# Designing a minibinder against a CENP-V/GFA domain

The target is a CENP-V/GFA domain-containing protein from leotiomyceta, possibly just one domain of it.

Target sequence: MATTGSCSCGNIKWAFSGEPIVSCICHCNRCKRSNGSLCSLNLIVPAPSFRLPSGTPKAFTTQGGSGADATSHFCENCGSQLYITSSAAPGLVIIKSGTIDDVGLLEEKFKPTVEIHCDSKLGFVPNLTATSFAGQMPR

Starting binder sequence: GLEEMLRIMVEAAKNDDDAFYGRPIVLWGLARQVESLTPEQRKLVKELIELQLAYMKKQGDESGEAVRFRASLRETIRRLEQ

In silico complex, binder last:
């Protein structure tokens, strides 16, 4: 059974088959800026399981300090950011969870289980998951 | 699907020690799904964990978070071998 999502205007639709690898929250300042929000909710899925049944998002790429890129894929008509890819994360698509068509899934099978960059979490935001890391995960 | 992604990640990890920032979070997620992995997927996940542990050993990070993460990776290997 496929999981689906879309941009606000409906021009772009995405889908993935199977299960996400992880549902996670990132509190870093880049995520706050790109979403205009407290944090980012992400579904990380295998790229081979991901499809764009309708529409073609526009891309915007930024470079990190080490040269790794992050490419935002968004709808140029309505502005919705749909997913992120990176040359430093080959084989992965990082879906912006809020673009899922059935938001009820975010409360059940796709509820976030881990949060990162918690040193940047805004002080009025409670712990949202049982497992947290101060920065990126150890590597 | 998942098997194809795992092969991509294994190849990337073999080609460059820092080529793949996403390995830790992916391994975290897969550790929670061990029971649903096929034998081939289990083999690939084990290979990724071994590459990750070797990389972390070279880095020499002995912080509490790093020590705990390495312990969780070794536990995941034990579960994969059941």
């Amino acid at each position: 059974m496929a999981t689906t999502g879309s941009c606000s205007c409906g021009n772009i639709k995405w889908a993935f088959s199977g299960e996400p690898i992880v549902s996670c929250i990132c509190h870093c300042n880049r995520c706050k800026r790109s979403n205009g929000s407290l944090c980012s909710l992400n579904l990380i899925v295998p790229a081979p399981s991901f499809r764009l049944p309708s529409g073609t998002p526009k891309a915007f790429t930024t470079q990190g300090g080490s040269g790794a890129d992050a490419t935002s894929h968004f709808c140029e008509n309505c502005g919705s950011q749909l997913y992120i890819t990176s040359s430093a994360a080959p084989g992965l698509v990082i879906i912006k969870s809020g673009t899922i068509d059935d938001v009820g899934l975010l409360e059940e099978k796709f509820k976030p289980t881990v949060e990162i960059h918690c040193d940047s979490k805004l002080g009025f935001v409670p712990n949202l998951t049982a497992t947290s890391f101060a920065g990126q995960m150890p590597r | 699907g998942l098997e194809e992604m795992l092969r991509i990640m294994v190849e990337a990890a073999k080609n460059d020690d820092d080529a793949f920032y996403g390995r830790p979070i992916v391994l975290w997620g897969l550790a929670r799904q061990v029971e649903s992995l096929t034998p081939e997927q289990r083999k690939l996940v084990k290979e990724l964990i071994e590459l990750q542990l070797a990389y972390m050993k070279k880095q020499g990070d002995e912080s509490g978070e790093a020590v705990r993460f390495r312990a969780s990776l070794r536990e995941t290997i034990r579960r994969l071998e059941q």

All structures and binding effects described here are inferred by computation, not observed in experiments.

## The central helix and its flanks

Round 1 tests p.Val26Gly/p.Gln52Asn, which is predicted to diminish binding greatly. Binder Val26, in helix 2, rests against target Ile21 and Leu92, whereas glycine only grazes Ile21. Binder position 52 loses a faint contact with target Arg139. Glycine removes a hydrophobic side chain and tends to destabilize helices, so it is the likelier cause. The starting design remains the incumbent.

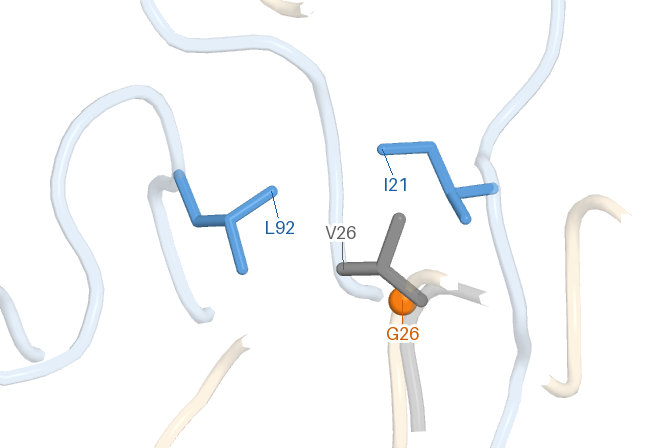
The p.Val26Gly mutation beside target Ile21 and Leu92, with the old side chain in gray, the new in orange and target residues in blue. Throughout, dashed lines are the polar contacts of just the one model drawn; a bond that most other predictions lack is treated as absent in the text.

In round 2, p.Ile8Gly/p.Glu65Ala is computed to be roughly neutral. Binder position 8, in helix 1, lets go of target Pro90 and Gly91. Position 65, in helix 4, loses its contact with target Phe133 and its hydrogen bond to the Ala134 backbone. Apparently neither side chain is essential here. The incumbent stays.

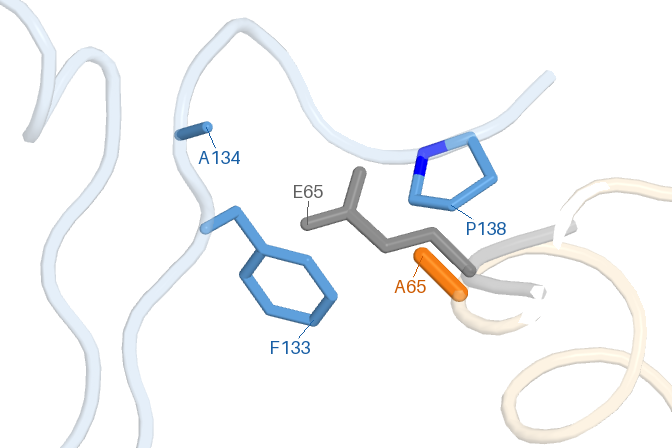
The p.Glu65Ala mutation near target Phe133, Ala134 and Pro138.

Round 3 brings p.Met5Val/p.Trp28Tyr, a pair predicted to boost binding. Binder Val5 keeps methionine's contacts with target Pro46, Gly91 and Leu92 but falls short of Ile21. Binder Tyr28, like tryptophan, lies against target Val114, Thr131 and Met137, and it adds hydrogen bonds to Thr131 and the Thr113 backbone. A ring bearing a hydroxyl plausibly suits this partly polar patch, although its effect is not isolated. Both mutations enter the incumbent.

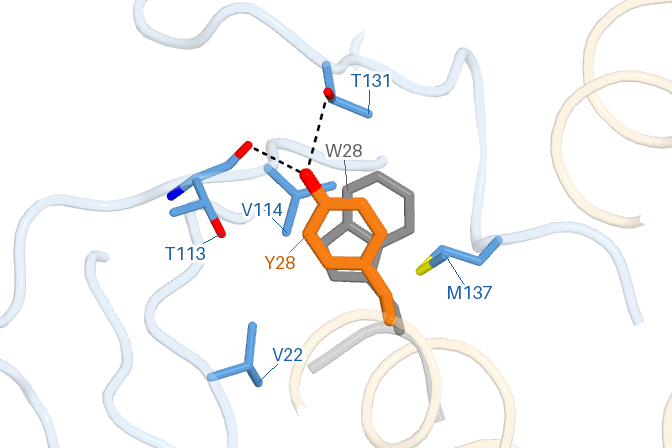
The p.Trp28Tyr mutation among target Val22, Thr113, Val114, Thr131 and Met137.

The round 4 pair, p.Tyr21Phe/p.Ala66Met, is computed to be strongly unfavorable and is dropped. Binder Phe21 stays against target Ala88 but loses Arg139, which also parts from binder Met56 and from its salt bridge with binder Asp18. Binder Met66 touches target Pro138, as alanine does. The missing hydroxyl or the added bulk at 66 may disturb the fit around the target's C-terminal tail.

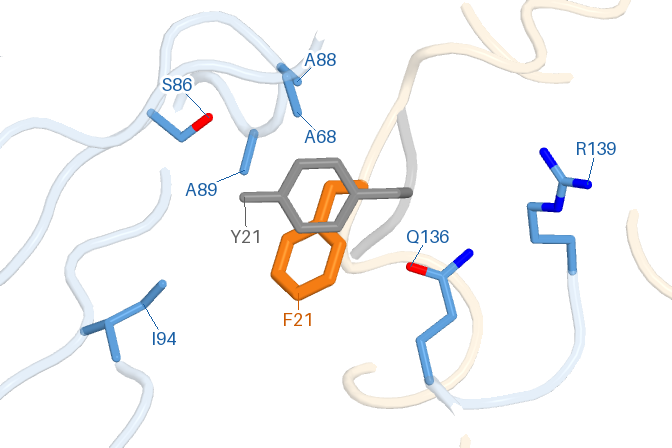
The p.Tyr21Phe mutation with target residues including Ala68, Ala88, Gln136 and Arg139.

For round 5, p.Gly22Phe/p.Arg23Val is predicted to boost binding. Binder Gly22 hardly reaches target Ala88, but phenylalanine settles against Ser86, Ala88, Ala89 and Ile94. Binder position 23 has no lasting target contact with either side chain. Filling a mostly nonpolar space is the likely benefit, and the gain comes even though the salt bridge between binder Asp18 and target Arg139 disappears. Both mutations are carried forward.

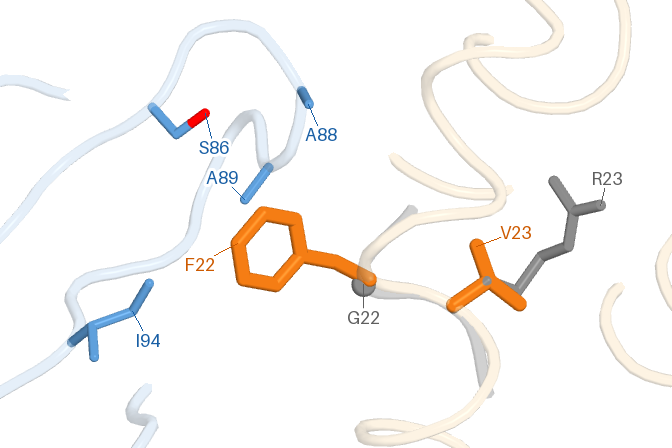
The p.Gly22Phe/p.Arg23Val mutations with target Ser86, Ala88, Ala89 and Ile94.

## The surface around target Ile21

Round 6 introduces p.Leu2Glu/p.Leu30Ala, which is predicted to diminish binding sharply. Binder Leu2 covers target Ile21 and Pro46, and binder Leu30 also leans on Ile21. Neither replacement holds a contact. Charged glutamate is a poor partner for this nonpolar surface and alanine is probably too short, so either could contribute. The incumbent is unchanged.

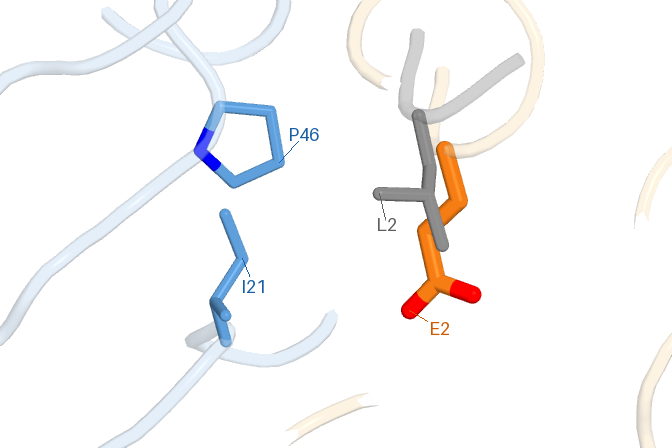
The p.Leu2Glu mutation near target Ile21 and Pro46.

In round 7, p.Val5Met/p.Met56Ala is computed to be favorable and yields a new incumbent. Restored binder Met5 reaches target Ile21 again, gives up Pro48 and keeps Pro46, Gly91 and Leu92. Binder Ala56, in helix 3, leaves target Pro138 and only brushes Arg139. Elsewhere, binder Val26 gains contact with target Leu92. Methionine's reach may help, or trimming position 56 may let the binder seat better. The result also hints that Tyr28 drove the gain in round 3.

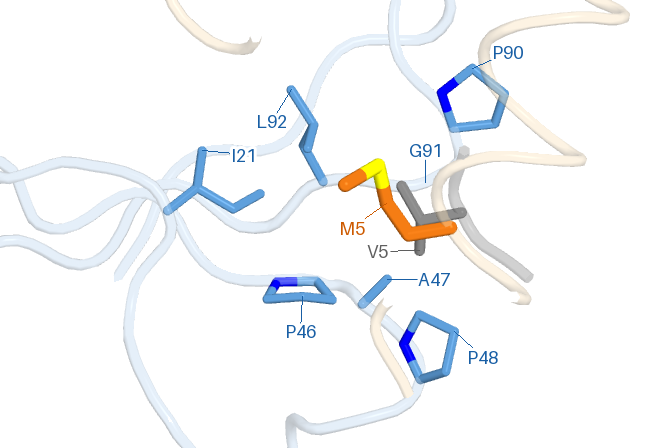
The p.Val5Met mutation with target residues including Ile21, Pro46, Pro48, Gly91 and Leu92.

Round 8 pairs p.Leu30Phe/p.Phe69Ile and is predicted to diminish binding. Binder Phe30 still meets target Ile21. In helix 4, binder Ile69 keeps target Pro138 but trades Met137 for Phe133, and binder Pro24 loses Met137 too. Poorer coverage of that methionine may be the cost, as may an awkward ring at 30. Neither mutation is kept.

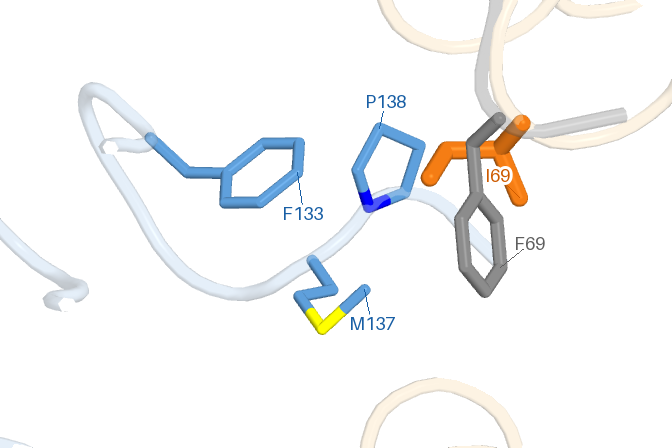
The p.Phe69Ile mutation beside target Phe133, Met137 and Pro138.

## The margins of the interface

In round 9, p.Ala19Glu/p.Phe20Ile is computed to be unfavorable and is set aside. Before and after, binder position 19 only skims target Ala88, and position 20 only skims Arg139. The effect may be indirect, since neighboring binder Tyr21 loses target Ala68 and a hydrogen bond to the Ser66 backbone, while binder Phe22 loses target Ser86.

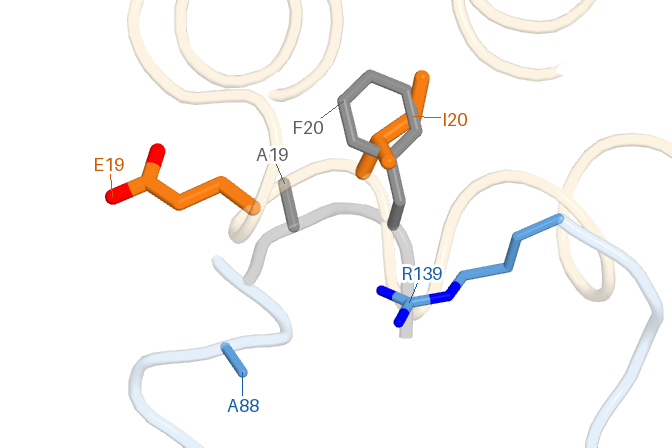
The p.Ala19Glu/p.Phe20Ile mutations near target Ala88 and Arg139.

Round 10 tries p.Ile8Val/p.Ala19Leu, and this is predicted to diminish binding. Binder Val8 keeps target Pro90 but loses Gly91, while binder Leu19 gains Pro90. Because glycine at 8 is tolerated in round 2, suspicion falls on position 19, where both larger residues tried accompany a setback. The incumbent stands.

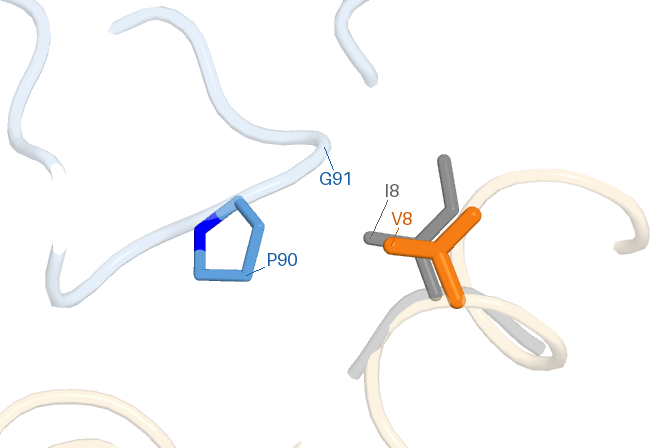
The p.Ile8Val mutation beside target Pro90 and Gly91.

The mutations of round 11, p.Leu37Phe/p.Ala71Glu, are predicted to leave binding about the same. Binder position 37 lies in a loop and position 71 in helix 4, and neither engages the target before or after, which fits the outcome. They are not adopted.

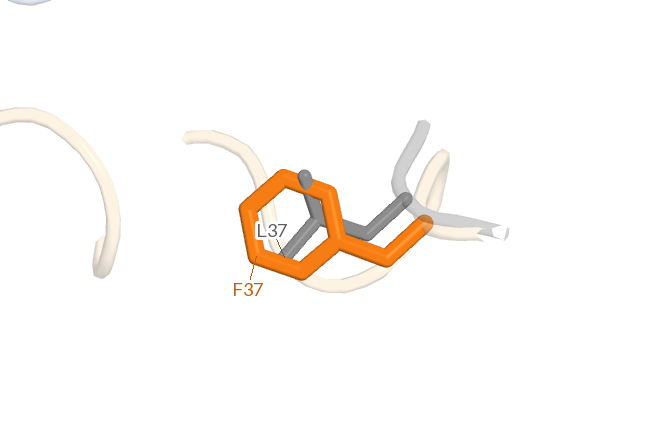
The p.Leu37Phe mutation, with no target residue close enough to be drawn.

## Facing the target's C-terminal tail

Round 12 tests p.Asp17Glu/p.Tyr21Asn, computed to be essentially neutral. Binder Tyr21 touches target Ser66, Ala68, Gln136 and Arg139, hydrogen bonding to Arg139 and the Ser66 backbone. Asparagine retains only a bond to Arg139. Binder position 17 stays at the fringe of that arginine. The ring's many contacts seem to be worth little, though the incumbent keeps it.

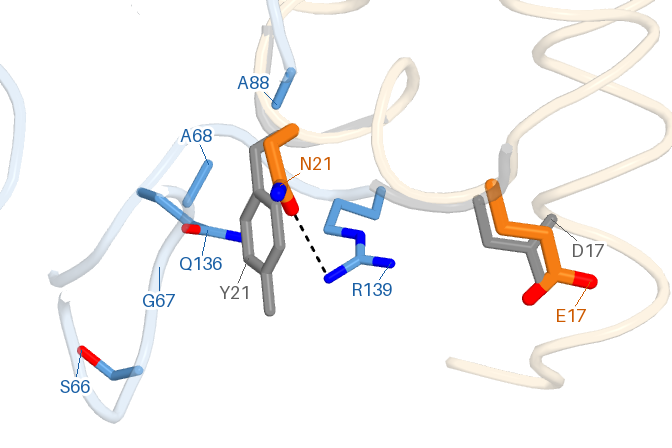
The p.Asp17Glu/p.Tyr21Asn mutations with target residues including Ser66, Ala68, Gln136 and Arg139.

In round 13, p.Asp17Glu/p.Tyr21Glu is predicted to make no clear difference, so the incumbent stays. Binder Glu21 hydrogen bonds to target Ser66, and Glu17 has no stable contact. Tyrosine, asparagine and glutamate at 21 can all form side-chain hydrogen bonds, unlike the phenylalanine of round 4. Polarity may therefore matter more than size, unless Met66 caused that earlier loss.

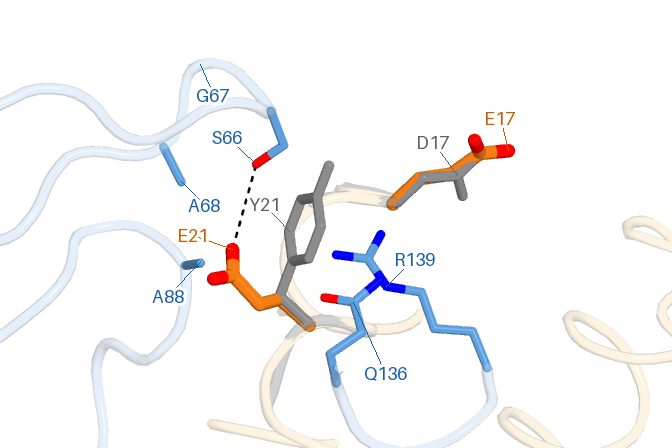
The p.Asp17Glu/p.Tyr21Glu mutations with target residues including Ser66, Ala68, Gln136 and Arg139.

Round 14, p.Pro24Leu/p.Leu30Val, is computed to be highly unfavorable and is discarded. Binder Leu24 keeps proline's contact with target Met137 and adds Arg139, while binder Tyr21 loses its contacts with target Ala68 and Arg139 and its bond to the Ser66 backbone. Binder Val30 scarcely reaches target Ile21. Replacing proline may reshape helix 2, and shortening position 30 may expose nonpolar surface.

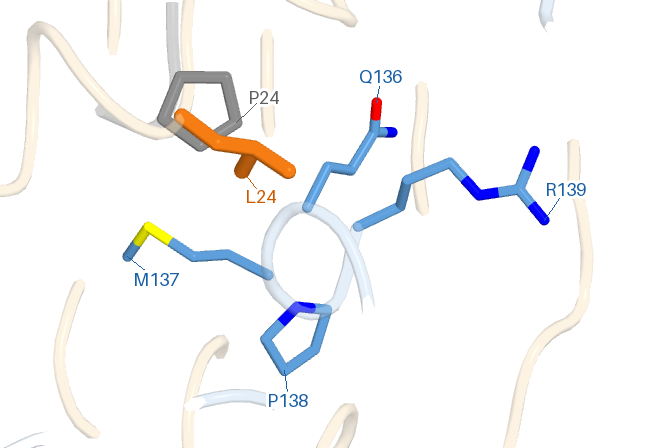
The p.Pro24Leu mutation beside target Gln136, Met137, Pro138 and Arg139.

## The nonpolar patch and helix 4

Round 15 makes the conservative swaps p.Leu2Ile/p.Met5Leu, which are predicted to diminish binding. Binder Ile2 sits more firmly on target Ile21, and binder Leu5 touches the same residues as methionine. These contacts do not explain the result, although binder Met9 loses target Leu92, hinting at a shift of helix 1. The incumbent is retained.

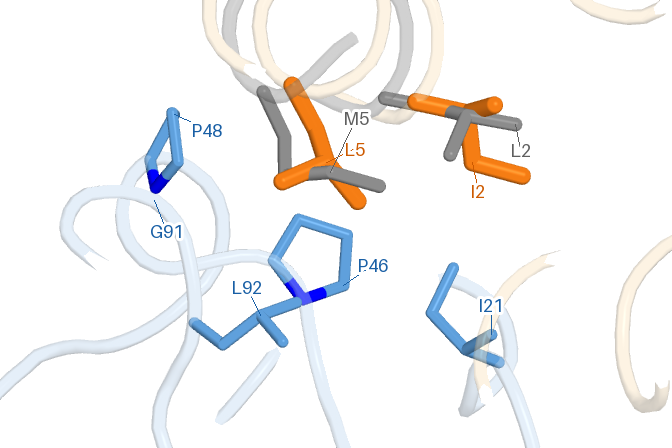
The p.Leu2Ile/p.Met5Leu mutations with target Ile21, Pro46, Pro48, Gly91 and Leu92.

With p.Met5Trp/p.Phe22Leu, round 16 is predicted to diminish binding severely. Binder Trp5 adds hydrogen bonds to the backbone of target Pro90 and Gly91, but binder Ile8 and Met9 lose their contacts along that stretch. Binder Leu22 keeps target Ala89 and Leu92 while giving up Ala68, Ser86, Ala88 and Ile94. Crowding at 5 and an underfilled space at 22 are both plausible causes. Neither mutation is kept.

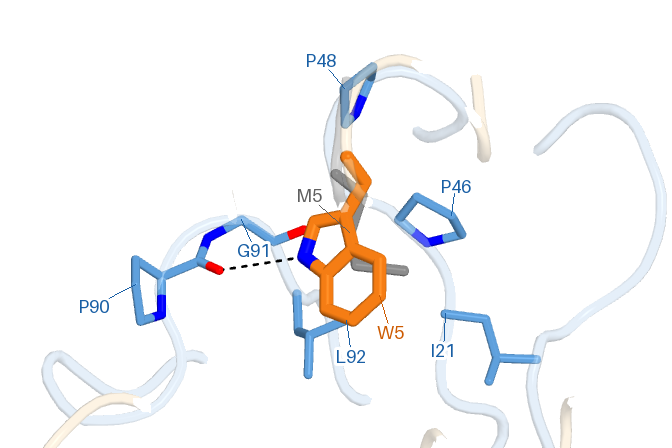
The p.Met5Trp mutation with target residues including Ile21, Pro46, Pro90, Gly91 and Leu92.

In round 17, p.Leu30Tyr/p.Glu65Gln is computed to be unfavorable and is rejected. Binder Gln65 keeps target Phe133 and gains Pro138 but loses the hydrogen bond to Ala134, a loss tolerated in round 2. Binder Tyr30 still touches target Ile21, yet binder Val26 loses that contact, and binder Gln33 loses its bonds to the backbone of target Pro20 and Ile21. The larger ring may be displacing its neighbors.

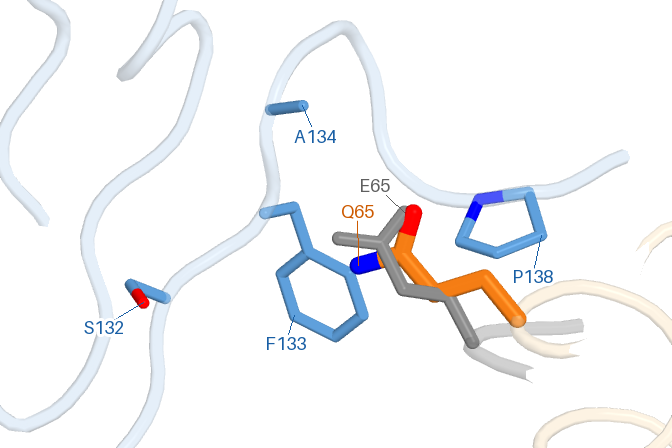
The p.Glu65Gln mutation near target Ser132, Phe133, Ala134 and Pro138.

## What this target wants from a binder

The best design is the incumbent from round 7, which differs from the start by p.Gly22Phe/p.Arg23Val/p.Trp28Tyr/p.Met56Ala. It is predicted to bind far better than the starting design, and its interface is modelled with confidence.

Final binder sequence: GLEEMLRIMVEAAKNDDDAFYFVPIVLYGLARQVESLTPEQRKLVKELIELQLAYAKKQGDESGEAVRFRASLRETIRRLEQ

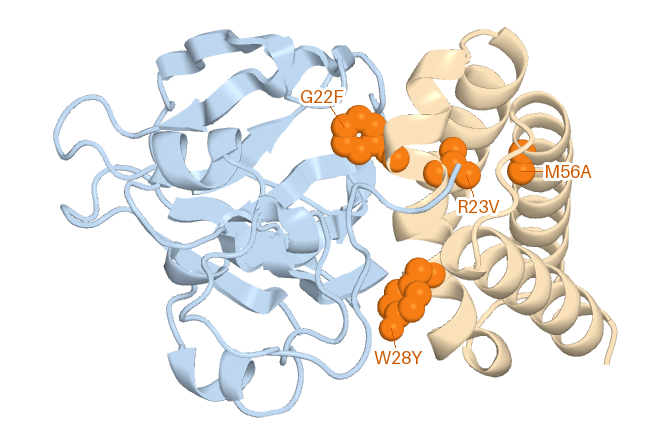
The whole final complex, with the target in pale blue, the binder in pale orange and side chains that differ from the start as orange spheres.

The predictions favor a largely nonpolar interface centered on binder helix 2. They favor phenylalanine at 22 to fill the space by target Ala88, Ala89, Leu92 and Ile94, and tyrosine at 28 to cover target Val114 and Met137 while hydrogen bonding to the Thr113 backbone. Around target Ile21 and Leu92, they favor flexible methionine at binder position 5, valine at 26 and leucine at 30. Every pair that changes Leu30, whether to a smaller or a larger residue, is computed to be unfavorable.

Binder Pro24, Ile25 and Phe69 cover target Met137, and binder Gln33 hydrogen bonds to the target backbone, although Ile25 and Gln33 are never varied. Binder position 21 accepts several polar side chains, alanine suffices at 56, and positions 8, 17, 37, 65 and 71 tolerate some change.

The predictions argue against glycine at binder position 26, charge at 2, tryptophan at 5, leucine at 22 or 24, and added bulk at 19 or 66. Because mutations always come in pairs, each of these single-position preferences remains an inference.